Designing a minibinder against a LexA family protein

A site that mixes charged and oily side chains sets a binder two tasks: to cover nonpolar surface, and to give partners to the polar groups it shields from water. This site on a LexA family protein from Lysinibacillus presents an arginine, a glutamate and an isoleucine close together on a helix, with a histidine and a tyrosine on a nearby loop. All structures and binding effects described here come from a model, and none has been measured.

Target sequence: MNTTVKGLGDRKKQIIQFIHDFKQQHTYAPTVREIAIGVHLASTSTVQSHINGLVEKGYIELDKSKTRTIRLTEKALLMTT

Starting binder sequence: SPELEKAINSVIKKIMDVLFLLRKFGRDNPEFQKRINSYEKIYIKLLERLDKADKSDIPEMEFILNSFIKLYEALAEFLKEVLKAAAEAAQ

On the binder's first helix, Asn9, Ile12 and Lys13 gather around target Ile37, Met16 meets target Phe22 and Glu34, and Phe20 rests on target Gln25. On its second helix, Glu40 lies against target Tyr28, Tyr43 and Leu47 meet target Glu34, and Leu50 and Asp51 face target Arg33. Each mutant is made from, and compared with, the best design so far, called the incumbent.

Mutant 1. Binder phenylalanine 20 goes to tryptophan and leucine 47 to methionine, and the predicted effect is positive. Trp20 keeps the contact with target Gln25 using a larger ring. Where Leu47 touches only target Glu34, the longer, more flexible Met47 also reaches Arg33. Broader coverage may explain the gain, though neither substitution can be credited alone. Both are carried forward.

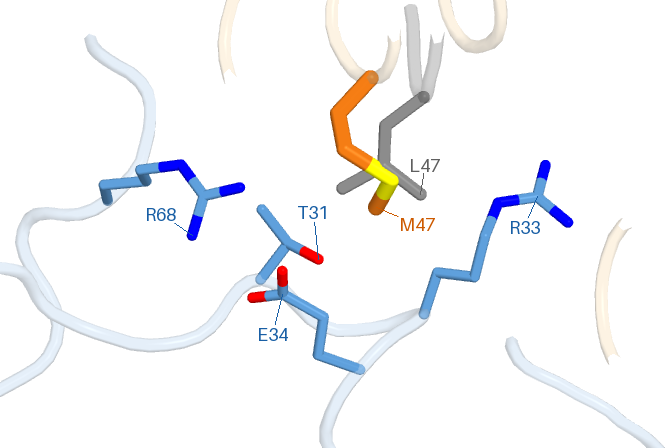
Leucine 47 to methionine near target Thr31, Arg33, Glu34 and Arg68, with the old side chain gray, the new one orange and the target's residues blue. In every panel, a dashed line is a polar contact in that particular model; some don't hold up in repeat predictions, and the text doesn't count them.

Mutant 2. Changing isoleucine 12 to glutamine and tyrosine 43 to glutamine makes the design far less likely to bind, by the model. In the incumbent, Ile12 sits against target Ile37, while Tyr43 lies along target Glu34 and hydrogen bonds to it. The mutant cannot be placed reliably. Glutamine is more polar than isoleucine and shorter than tyrosine, so either change could be responsible.

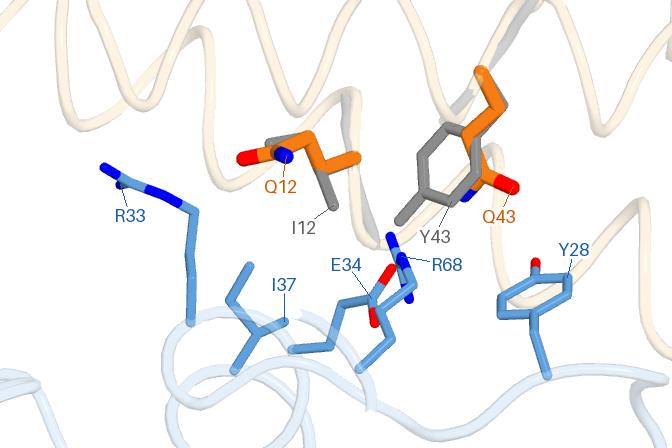
Isoleucine 12 and tyrosine 43 to glutamine, laid onto the earlier pose near target Tyr28, Glu34 and Ile37.

Mutant 3. For glutamate 40 to isoleucine, the predicted effect is strongly negative. Glu40 rests against Tyr28 in the target's loop, and with Ile40 the model finds no dependable binding arrangement. An oily residue might seem a natural partner for an aromatic ring, but this spot may need glutamate's reach or its polar tip.

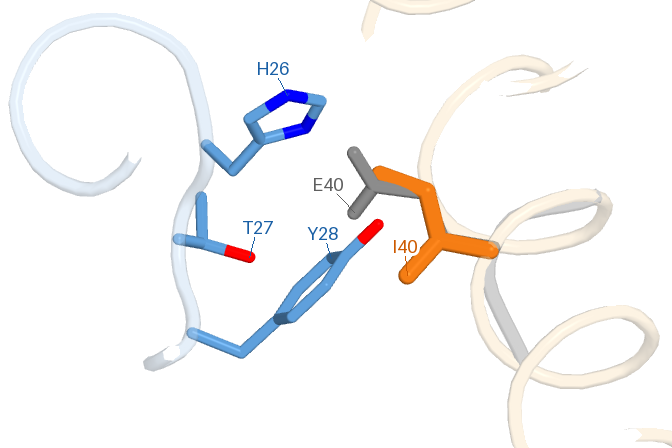
Glutamate 40 to isoleucine, overlaid on the earlier pose beside target His26, Thr27 and Tyr28.

Mutant 4. Tyrosine 43 to phenylalanine leaves the binder much less likely to bind, by the model. Removing just the hydroxyl eliminates the hydrogen bond to target Glu34, and the remaining ring only grazes that residue. The hydroxyl appears both to satisfy the carboxylate and to hold the ring against the target.

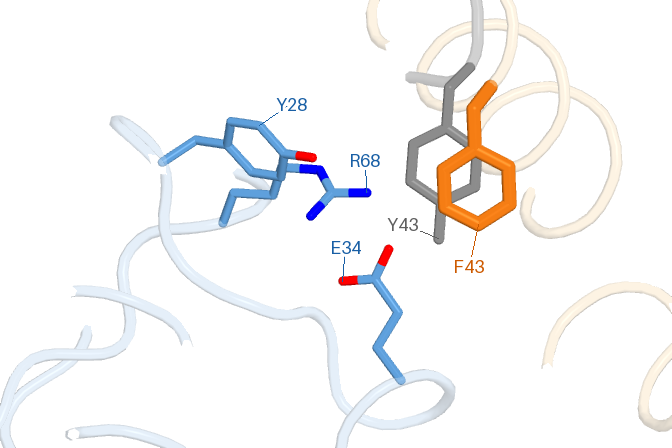
Tyrosine 43 to phenylalanine, with target Tyr28, Glu34 and Arg68.

Mutant 5. Arginine 23 to leucine comes with glutamate 40 to leucine, and the predicted effect is large and negative. In the incumbent, Arg23 on the first helix merely brushes target Gln25 and Thr27, while Glu40 contacts target Tyr28. The mutant's placement is uncertain. Mutant 3 makes the loss of Glu40 the likelier cause, although Arg23 may also matter.

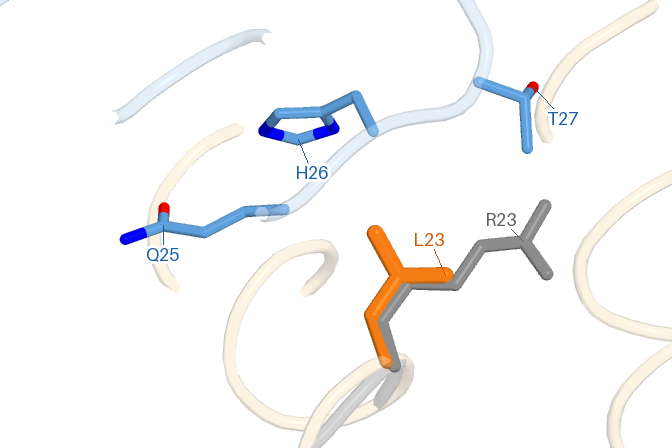
Arginine 23 to leucine, superimposed on the earlier pose near target Gln25, His26 and Thr27.

Mutant 6. With isoleucine 12 changed to tyrosine, the model rates binding far less likely. Ile12 makes a compact aliphatic contact with target Ile37, whereas Tyr12 yields no trustworthy complex. The long, rigid ring is plausibly too much for this space.

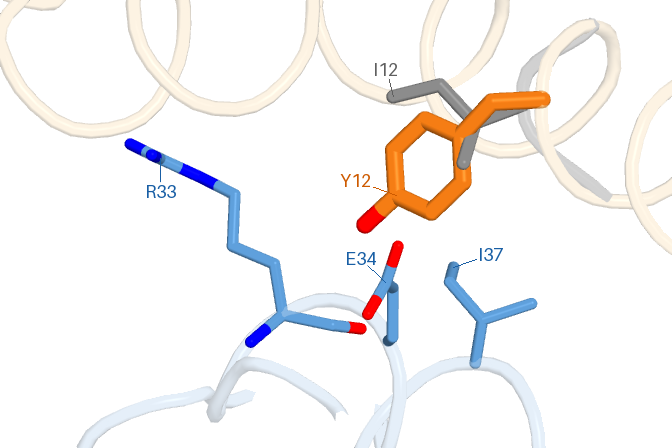
Isoleucine 12 to tyrosine, beside target Arg33, Glu34 and Ile37.

Mutant 7. Isoleucine 44 to valine has an essentially neutral predicted effect. From the second helix, both side chains lean on target Tyr28, which suggests that isoleucine's extra carbon adds little there. The incumbent keeps Ile44.

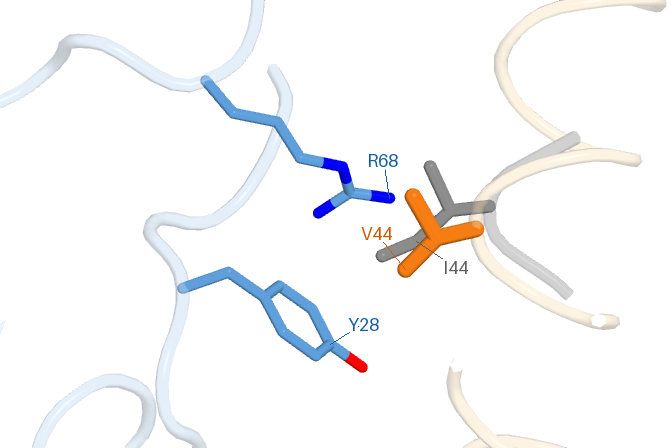
Isoleucine 44 to valine, with target Tyr28 and Arg68.

Mutant 8. Methionine 47 goes to lysine, and the predicted effect is sharply negative. Met47 spans target Arg33 and Glu34, but the lysine mutant has no well-defined position on the target. Lysine could in principle pair with Glu34. It would also bring a positive charge near Arg33 and be costly to strip of water, which may outweigh that attraction.

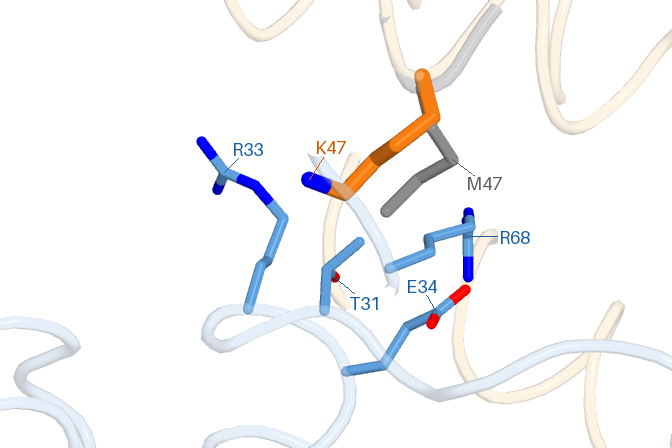
Methionine 47 to lysine, laid onto the earlier pose near target Thr31, Arg33, Glu34 and Arg68.

Mutant 9. Asparagine 9 to threonine makes the design more likely to bind, by the model. In the incumbent, Asn9 touches target Ile37 and hydrogen bonds to target Arg33. Thr9 keeps only the Ile37 contact. Its methyl-bearing branch may suit that oily neighbor better, and a surface hydrogen bond often contributes little because water competes for it. Thr9 joins the incumbent.

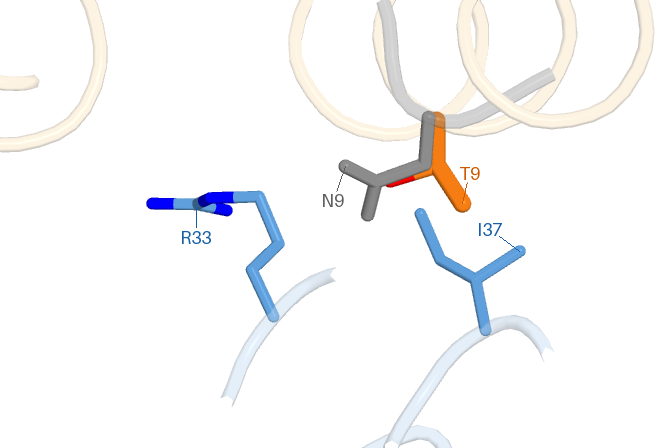
Asparagine 9 to threonine, beside target Arg33 and Ile37.

Mutant 10. When threonine 9 changes to alanine, the predicted effect is negative. Thr9 sits against target Ile37, which Ala9 scarcely reaches. Being nonpolar is apparently not enough if the side chain is too short to meet its partner, and Thr9 stays.

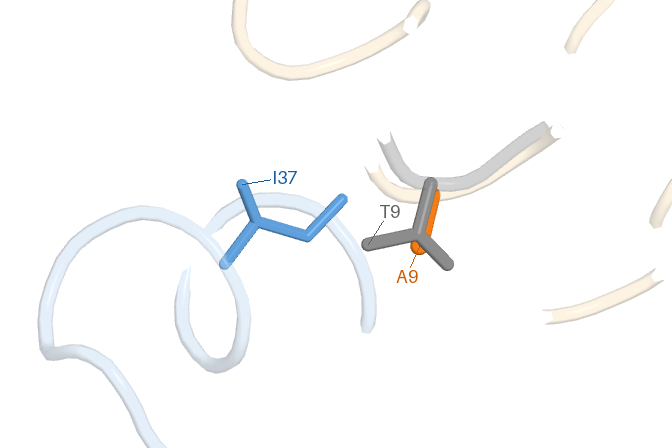
Threonine 9 to alanine, next to target Ile37.

Mutant 11. Methionine 16 to lysine, together with aspartate 51 to glutamate, gives a design far less likely to bind, by the model. The incumbent's Met16 lies across target Glu34 and Ile37, and its Asp51 forms a salt bridge with target Arg33. No reliable complex emerges for the mutant. A charge beside Ile37 may be unwelcome, or the longer acid may misalign the salt bridge; this pairing cannot separate the two.

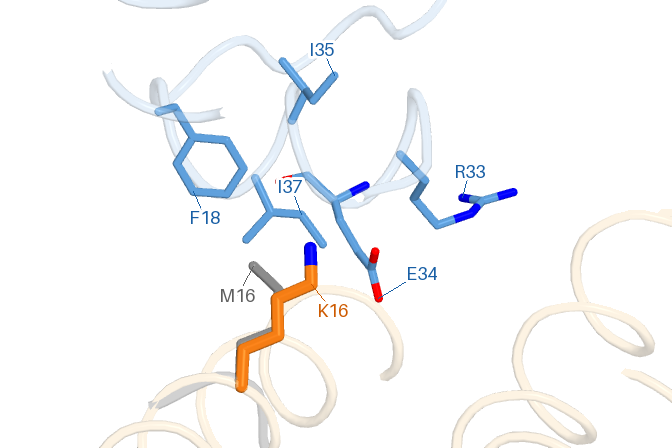
Methionine 16 to lysine, overlaid on the earlier pose near target Phe18, Glu34 and Ile37.

Mutant 12. The predicted effect of leucine 50 to isoleucine is positive. Both isomers rest on target Arg33, so the contacts do not explain the gain. Moving the branch nearer the backbone might subtly improve the fit. Ile50 is carried forward.

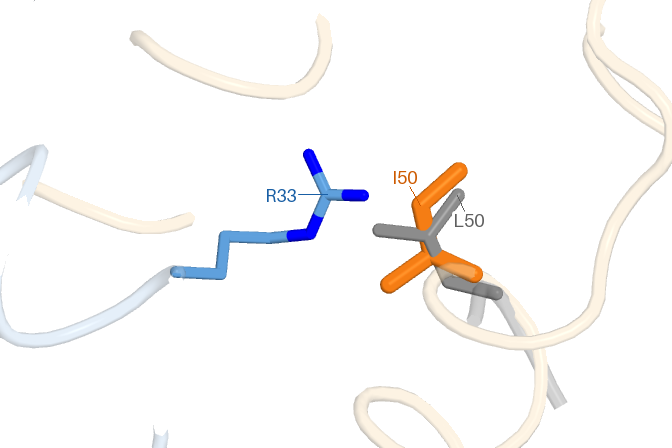
Leucine 50 to isoleucine, next to target Arg33.

Mutant 13. Glutamate 40 goes to glycine and methionine 47 to glutamate, with a strongly negative predicted effect. In the current incumbent, Glu40 hydrogen bonds to target His26 as well as touching Tyr28, and Met47 covers target Arg33 and Glu34. The model cannot settle where the mutant sits. Glycine removes a side chain and can loosen a helix, while Glu47 would put one acid beside another, so both may contribute.

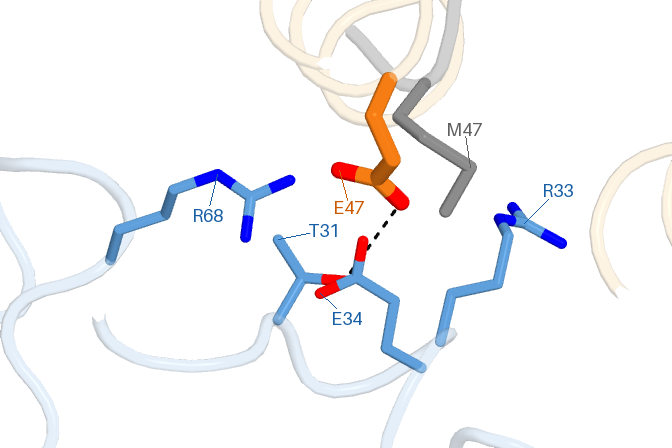
Methionine 47 to glutamate, with target Thr31, Arg33, Glu34 and Arg68.

Mutant 14. By the model, tyrosine 43 to leucine makes binding much less likely. Tyr43 both touches target Glu34 and hydrogen bonds to it, whereas Leu43 holds no lasting contact with the target. As with phenylalanine, a purely hydrophobic side chain seems a poor match for this acid.

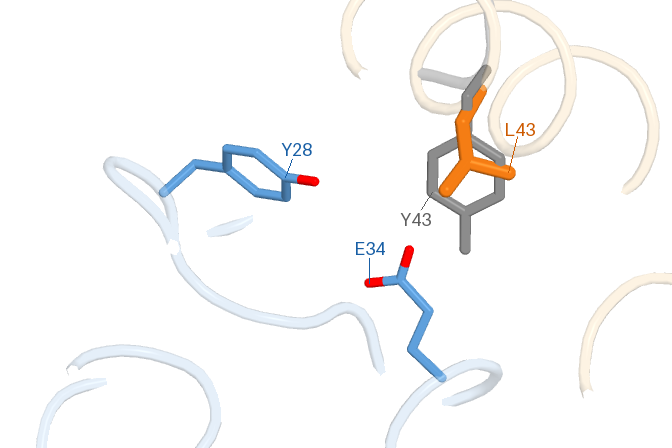
Tyrosine 43 to leucine, beside target Tyr28 and Glu34.

Mutant 15. Tryptophan 20 changes to isoleucine and tyrosine 43 to lysine, and the predicted effect is negative. The incumbent's Trp20 covers target Asp21 and Gln25, while Ile20 only skims Gln25. Lys43 replaces tyrosine's contacts with a salt bridge to target Glu34 and a hydrogen bond to target Tyr28. Elsewhere, Lys55 in a binder loop comes close to the similarly charged target Arg33. The loss is milder than in the other mutants at position 43, hinting that a polar link to Glu34 partly compensates, but it cannot be assigned to either substitution.

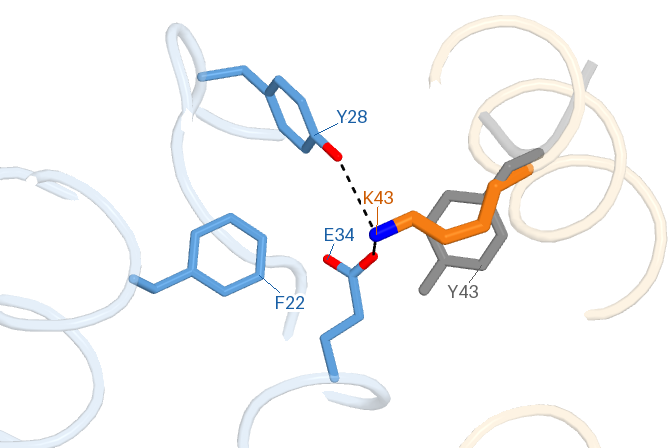
Tyrosine 43 to lysine, with target Phe22, Tyr28 and Glu34.

Mutant 16. Isoleucine 12 to tryptophan produces a binder far less likely to bind, by the model. Ile12 nestles against target Ile37, and with Trp12 the docking becomes uncertain. Alongside the tyrosine result, this points to a limit on size or shape here.

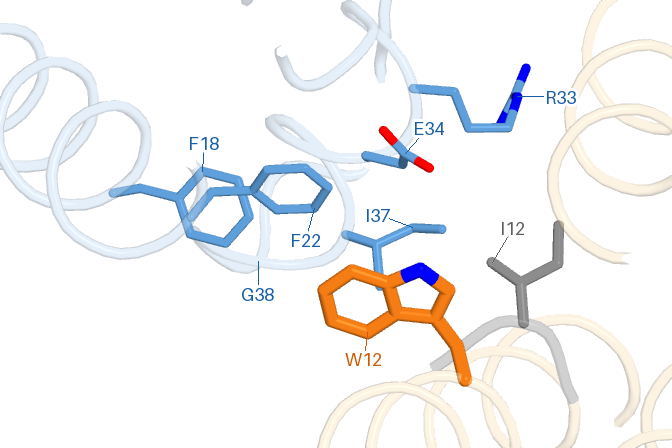
Isoleucine 12 to tryptophan, near target Phe18, Phe22, Glu34 and Ile37.

Mutant 17. For methionine 16 to arginine, the predicted effect is large and negative. Met16 lies on target Glu34 and Ile37. Arg16 instead leans on target Phe22 and His26 and hydrogen bonds to His26 and Tyr28. These new bonds apparently fail to repay the lost methionine contacts and the cost of bringing a charge into the interface.

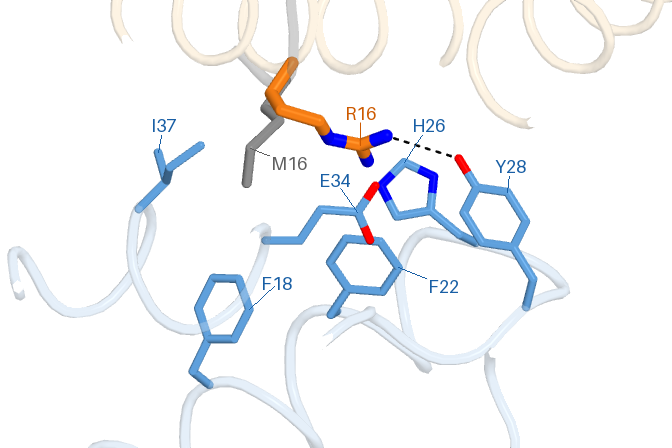
Methionine 16 to arginine, among target Phe22, His26, Tyr28, Glu34 and Ile37.

The best design overall is mutant 12, which carries asparagine 9 to threonine, phenylalanine 20 to tryptophan, leucine 47 to methionine and leucine 50 to isoleucine. By the model, it is far more likely to bind than the starting design, and its interface is predicted with confidence.

Final binder sequence: SPELEKAITSVIKKIMDVLWLLRKFGRDNPEFQKRINSYEKIYIKLMERIDKADKSDIPEMEFILNSFIKLYEALAEFLKEVLKAAAEAAQ

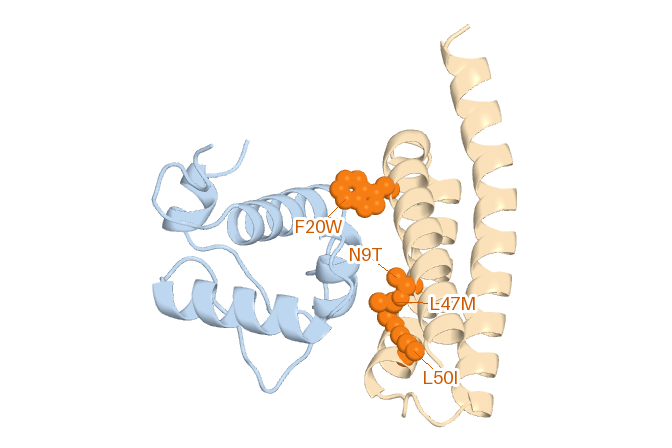
The whole final complex, with the target pale blue, the binder pale orange and the side chains that differ from the start as orange spheres.

On the binder's first helix, the predictions favor modestly sized, largely nonpolar side chains around target Ile37: threonine at 9, isoleucine at 12 and methionine at 16, with the unvaried Lys13 alongside. They disfavor shrinking position 9 to alanine, large rings at 12 and positive charge at 16. Tryptophan at 20 covers target Asp21 and Gln25, though its contribution is never isolated.

On the second helix, the predictions favor specific polar partners: glutamate at 40 for target His26 and Tyr28, and tyrosine at 43, with its hydroxyl, for target Glu34. Methionine at 47 and isoleucine at 50 supply uncharged surface against target Arg33, Asp51 keeps a salt bridge to it, and either isoleucine or valine serves at 44 against target Tyr28. The changes to avoid, by the model, are making position 40 or 43 purely hydrophobic and placing a charge at 47, beside the target's adjacent opposite charges.